# Nanobody substitutions against a CENP-V/GFA domain-containing protein

The most distinctive residue of this site was an isoleucine sitting just after four glycines, a branched, oily side chain at the end of a stretch of bare backbone. It belonged to the target, a CENP-V/GFA domain-containing protein, against which variants of a 117-residue nanobody were ranked. All structures and binding effects here were computed, and none was measured.

Target sequence: MAEKKNAQCHCGAIKFTVELSDGFNTLRRCNCSFCRMRGAVAVSAPLSGINVYQGKDKLSEYRFNTGQAAHFFCSVCGIYTFHQRRSNPEQYGVNVACIEGVSPFDFQNIPVMDGVNHPKDGGGGIVGYLNYRKIESDD

Starting nanobody: EVQLVESGGGLVQPGRSLTLSCAASGFILSKYYTGWYRQAPGKQRELVAAILRGRTFYADSVKGRFTISRDNAKNSIYLQMNSLRPEDTALYYCAALDTSGGFRYYWGQGTQVTVSS

Numbering is sequential along each chain and follows no antibody scheme. Each design was made from, and compared with, the best one so far, called the parent sequence.

At the start, the nanobody's Y33, L52 and L97 surrounded that isoleucine, target I126. Its L47 and F57 lay against target strand residues N109 and Y129, while its R45, Y105 and W107 gathered around target N25.

## The CDRs around target M113 and I126

The first design combined T99K and F103H in CDR3, and the predicted verdict was a large loss. Binder T99 had rested against target M113 and hydrogen-bonded to the backbone of target G124, while binder F103 had covered target T26, R28, P111 and M113. The variant could not be placed reliably on the target. More polar side chains may have suited the methionine and proline poorly, but neither substitution was tested alone.

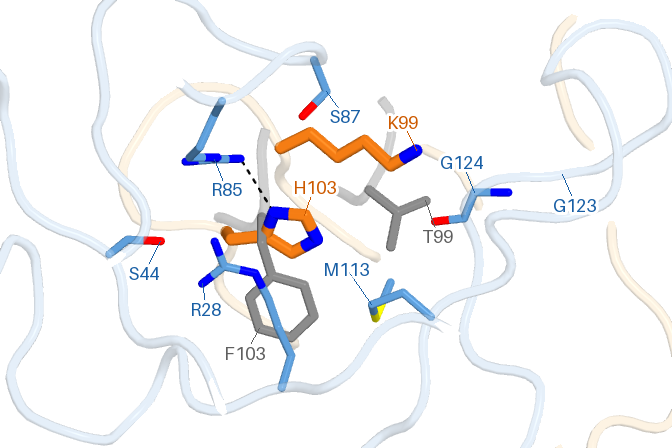
F103H and T99K, with old side chains in gray, new ones in orange and target residues, including R28, R85, M113 and G124, in blue. Only one of the repeated predictions is pictured each time, with dashes for its possible hydrogen bonds; the description keeps to bonds found in a majority of the models.

Put simply, L52R with T99Y was predicted to make the nanobody stick far less tightly. In CDR2, L52 had touched target I126 and Y129, a hydrophobic surface with little to offer a charged arginine. With no dependable model of the new complex, any such mismatch could not be separated from the effect of the tyrosine.

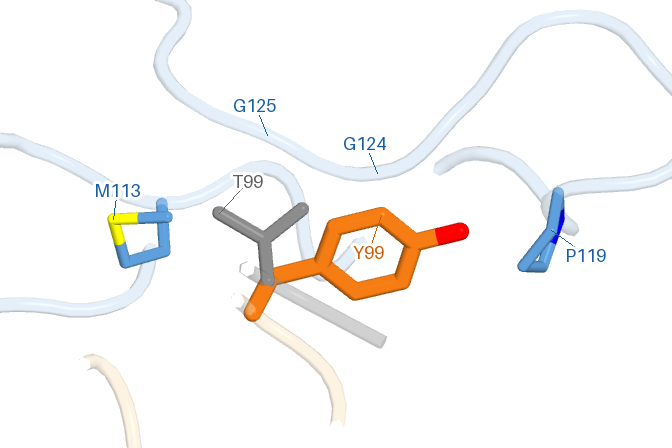
T99Y beside target M113, P119, G124 and G125.

For G102Y with F103W, binding was expected to fall steeply. Binder G102 had only grazed target N88, and its neighbor F103 had occupied the patch around target P111 and M113. No convincing bound arrangement emerged. Adjacent large rings may have crowded CDR3, or the loop may have needed the flexibility of glycine.

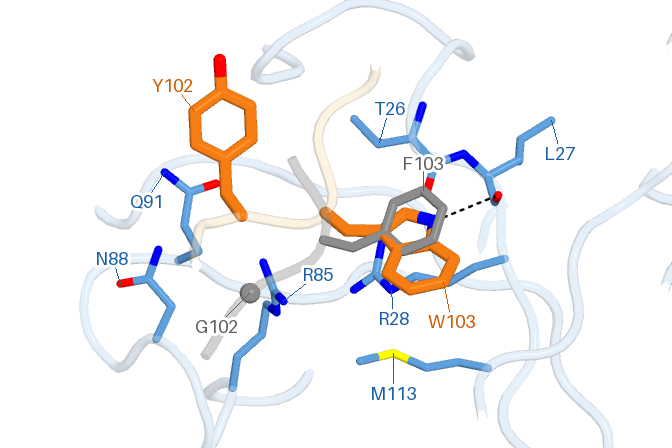
F103W and G102Y with target T26, R28, R85, N88 and M113.

Y33R with F103W came out as strongly affinity-reducing in the prediction. Y33, in CDR1, had leaned on target G125 and I126, and where the replacements would sit remained uncertain. Tryptophan at binder position 103 had now appeared in two poor designs, although always with a partner that could have caused the loss.

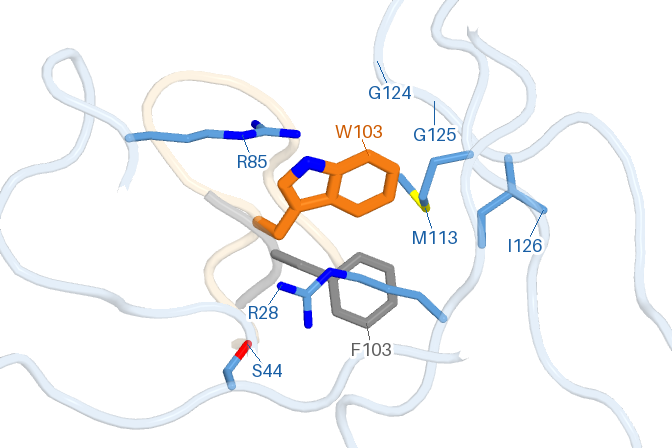
F103W, laid onto the earlier design's pose, near target R28, R85, M113 and I126.

With the parent sequence as the baseline, T99L alone sharply lowered predicted affinity. Leucine lacks the hydroxyl with which threonine had bonded to the backbone of target G124. Losing that bond, or fitting a differently branched side chain beside target M113, could have been costly in this parent, though there was no reliable structure to check.

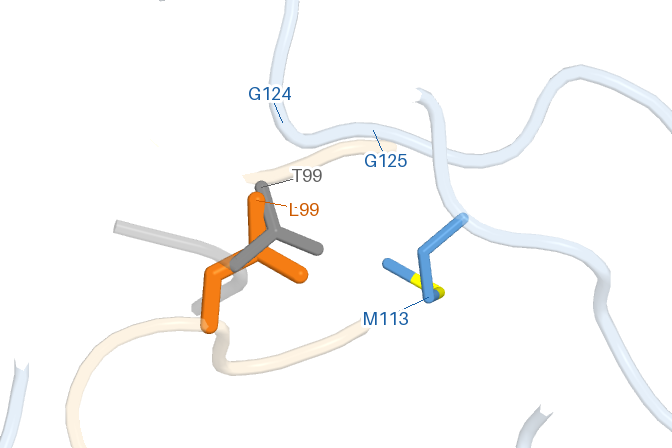
T99L next to target M113, G124 and G125.

Next came T99Y with G102L, and the computed verdict was a heavy loss. Both added bulk to CDR3, where threonine had met target M113 and G124 and glycine had skimmed target N88. The variant found no well-defined position on the target, so crowding was only a guess. The starting nanobody remained the parent sequence.

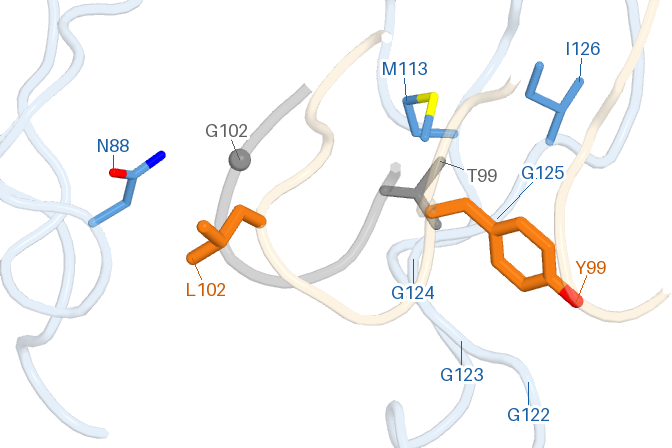
G102L and T99Y, overlaid on the earlier design's pose, with target N88, M113 and G122 through I126.

## The CDR3 edge near target N88

In plain terms, R104E was predicted to make the nanobody hold the target more tightly. The arginine had made no lasting contact, and the glutamate only brushed target N88 and Q91, which hardly explained the gain. A negative charge may have been more welcome near a target face carrying R28 and R85. R104E was carried forward.

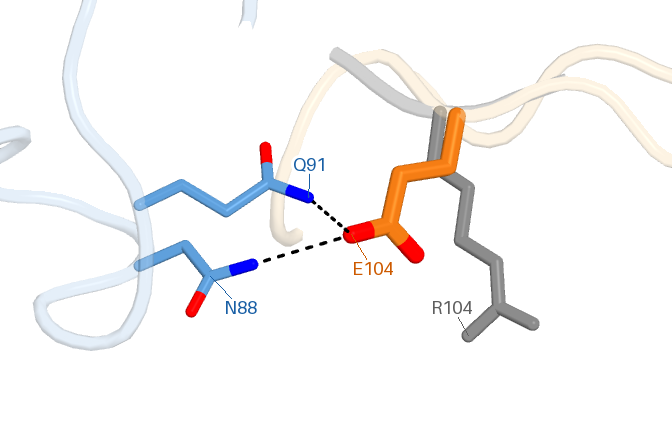
R104E with target N88 and Q91.

## The target's glycine loop and the neighboring patch

For Y33D with R53G, the model expected binding to drop a long way. These removed the binder's ring from target G125 and I126, along with a CDR2 arginine that in this parent had hydrogen-bonded to the backbone of target G123. No trustworthy complex resulted. A short, charged aspartate could have been a poor cover for isoleucine, and glycine could have loosened CDR2.

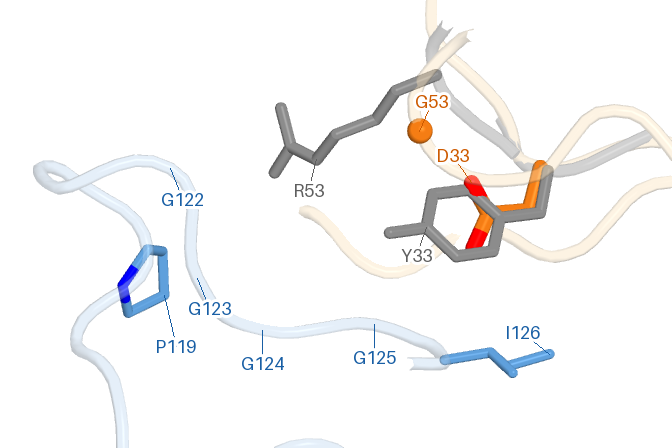
Y33D and R53G, placed on the earlier design's pose, along target P119 and G122 through I126.

Y33Q with F103I was predicted to be strongly affinity-enhancing. Binder Q33 kept the tyrosine's contacts with target G125 and I126 and added a hydrogen bond to the I126 backbone. Binder I103 retained the phenylalanine's contacts with target T26, R28, P111 and M113 and also reached I126. An amide is a natural partner for exposed backbone, and a compact aliphatic group may have fitted the patch better than a ring, but the credit belonged to the pair.

The surrounding interface shifted too. Binder R53 gained a salt bridge to target D114 and a hydrogen bond to the backbone of target G124, and framework Q44 met target F24. Meanwhile, binder T99 lost touch with target M113, as did binder Y105 with target N25. Both substitutions joined R104E in the parent sequence.

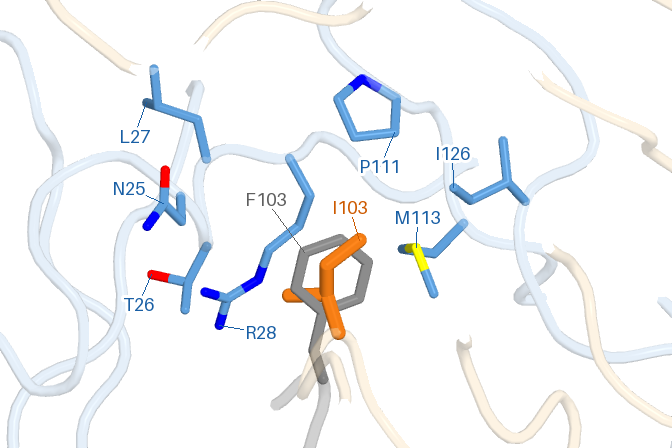
F103I among target T26, R28, P111, M113 and I126.

Relative to that parent, R53K with L97Y lowered predicted affinity. Lysine kept the hydrogen bonds to the backbone of target G122 and G124, but lost the one to I126 and the salt bridge to D114. In CDR3, Y97 touched target I126 as leucine had. Binder T99 and Y105 recovered their contacts with target M113 and N25, with Y105 adding a hydrogen bond, while binder I103 slipped off target P111. The larger residue at 97 may have displaced CDR3, although its effect was not isolated.

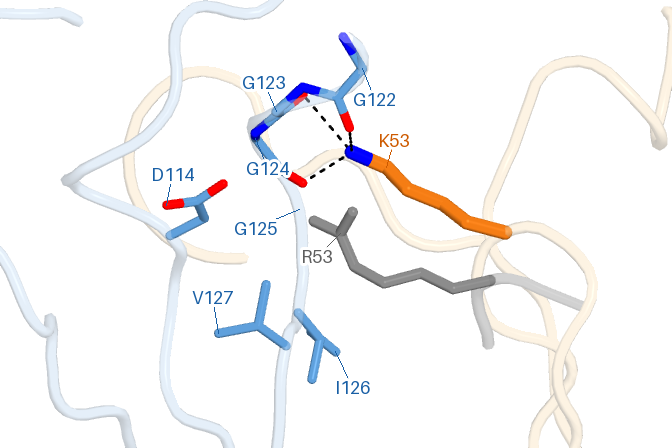
R53K facing target D114 and G122 through V127.

The design carrying I103Y and E104R received a predicted verdict of a large loss. Binder Y103 still touched target R28 and M113 and picked up R85, but gave up T26, P111 and I126. In this parent, binder E104 had formed a salt bridge with target R85, whereas the restored arginine found no steady partner. Framework Q44 also left target F24. The result agreed with the earlier preference for glutamate at 104, though the ring may have contributed as well.

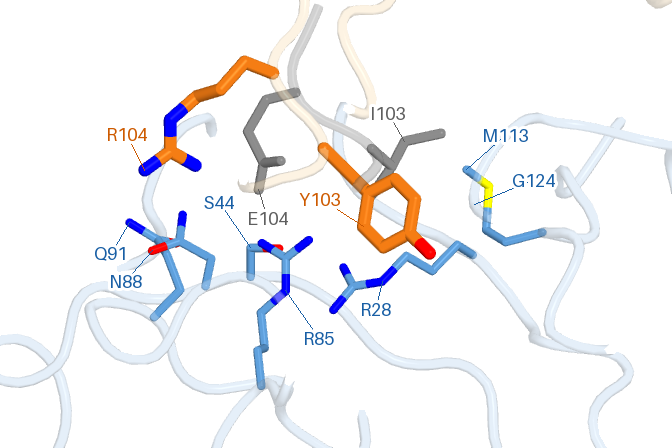
I103Y and E104R with target R28, R85, N88, Q91 and M113.

## CDR2 and CDR3 along the target from G122 to Y129

Simply put, L52M was expected to leave the nanobody clinging far less tightly. Leucine had sat against target I126 and Y129, and the methionine variant could not be positioned with confidence. Since methionine is also hydrophobic, the likely lesson was about shape, with the shorter, branched leucine fitting where a longer, more flexible chain did not.

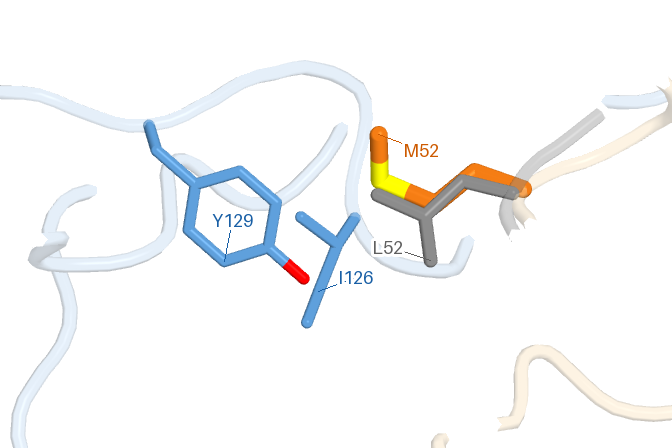
L52M beside target I126 and Y129.

For R53K with F57T, modelled binding fell markedly. Binder R53 had engaged target D114 and the glycine loop, and F57, also in CDR2, had lain across target N109 and Y129. The new contacts were too uncertain to read. Threonine would probably have covered much less of that surface than phenylalanine, but this design could not divide the blame.

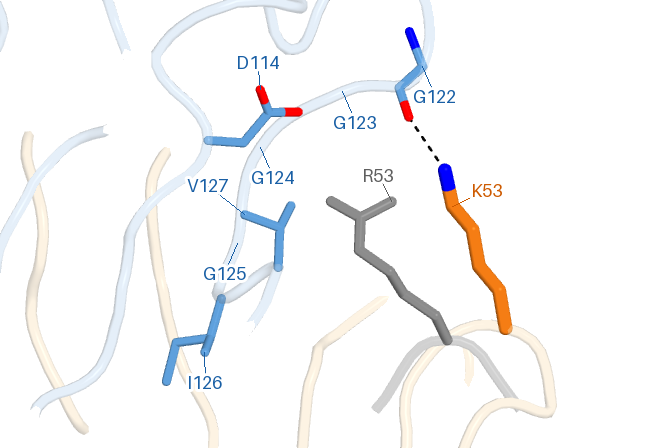
R53K near target D114, G122, G124 and I126.

T99Y on its own was roughly affinity-neutral in the prediction, and it was not kept. Tyrosine lost the threonine's packing against target G125, but stayed against G124 and preserved the backbone-to-backbone hydrogen bond with G125. Such a bond needs no particular side chain, which may explain the tolerance. The earlier losses involving binder position 99 came from a parent in which it made different contacts, so they did not amount to a general ban on bulk.

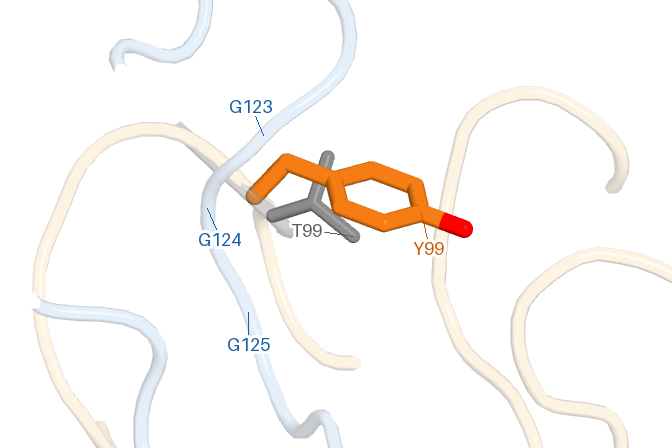
T99Y alongside target G123, G124 and G125.

Against the same parent, L52R alone greatly lowered computed affinity, and no credible bound structure was obtained. Arginine would have brought both length and charge to the spot where leucine met target I126 and Y129. Together with the methionine result, this suggested a closely fitted hydrophobic contact.

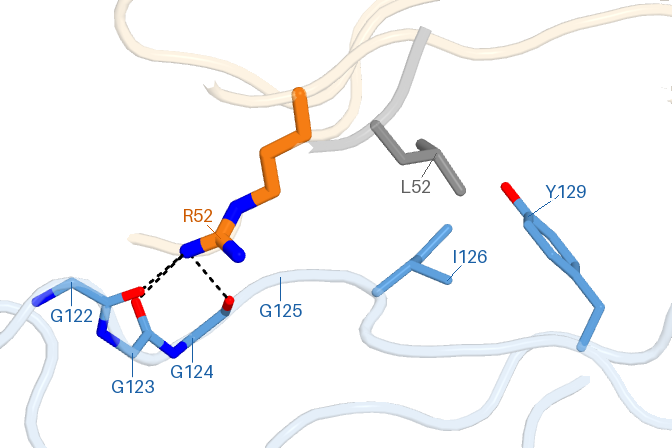
L52R with target G122 through I126 and Y129.

For R53S, the predicted verdict was about neutral, and the parent sequence stayed. Serine made no persistent contact, giving up the salt bridge to target D114 and the hydrogen bonds to the backbone of target G122, G124 and I126. The contacts did not explain why this cost so little, though exposed polar bonds often barely repay the water they displace. The result also hinted that the partner substitutions mattered in the losses involving R53G and R53K.

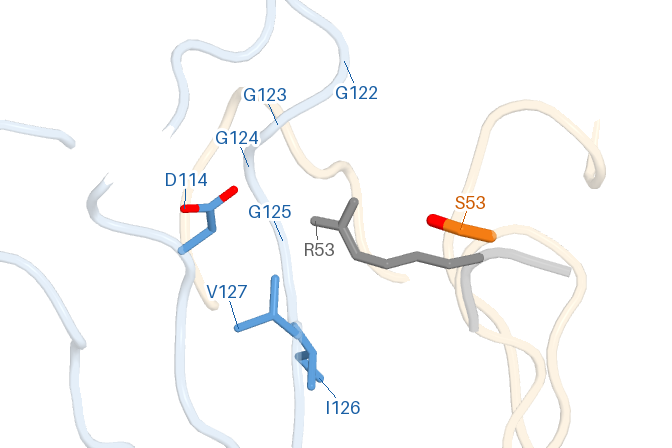
R53S opposite target D114 and G122 through V127.

## The whole interface

The best design overall carried Y33Q, F103I and R104E. Its predicted binding ranked far above that of the start, and its modelled interface was moderately confident.

Final nanobody: EVQLVESGGGLVQPGRSLTLSCAASGFILSKYQTGWYRQAPGKQRELVAAILRGRTFYADSVKGRFTISRDNAKNSIYLQMNSLRPEDTALYYCAALDTSGGIEYYWGQGTQVTVSS

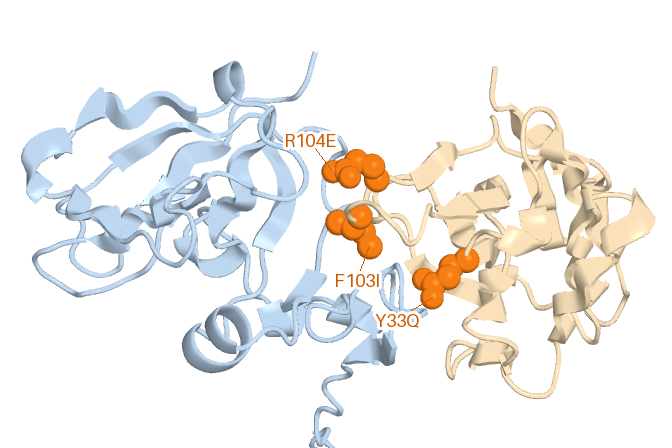
The whole final complex, with the target in pale blue, the nanobody in pale orange and the side chains changed by Y33Q, F103I and R104E as orange spheres.

The predictions favored a binder that enclosed target I126 with compact hydrophobic side chains and hydrogen-bonded to the backbone around it. Leucine at binder position 52 had the clearest support. Glutamine at 33 and isoleucine at 103 were favored as a pair, and glutamate was preferred to arginine at 104, near target R85. Binder L47, F57 and L97 completed the hydrophobic face, and framework Q44, R45 and W107 met the target loop bearing D22, F24 and N25, although none of these was tested alone.

There was room for serine at binder position 53 or tyrosine at 99 in the final background. The predictions argued against methionine or arginine at 52, and against leucine at 99 in the starting background. On the weaker evidence of paired substitutions, they also favored avoiding a charge at 33, threonine at 57, extra bulk at 97 or 102, and histidine, tryptophan or tyrosine at 103.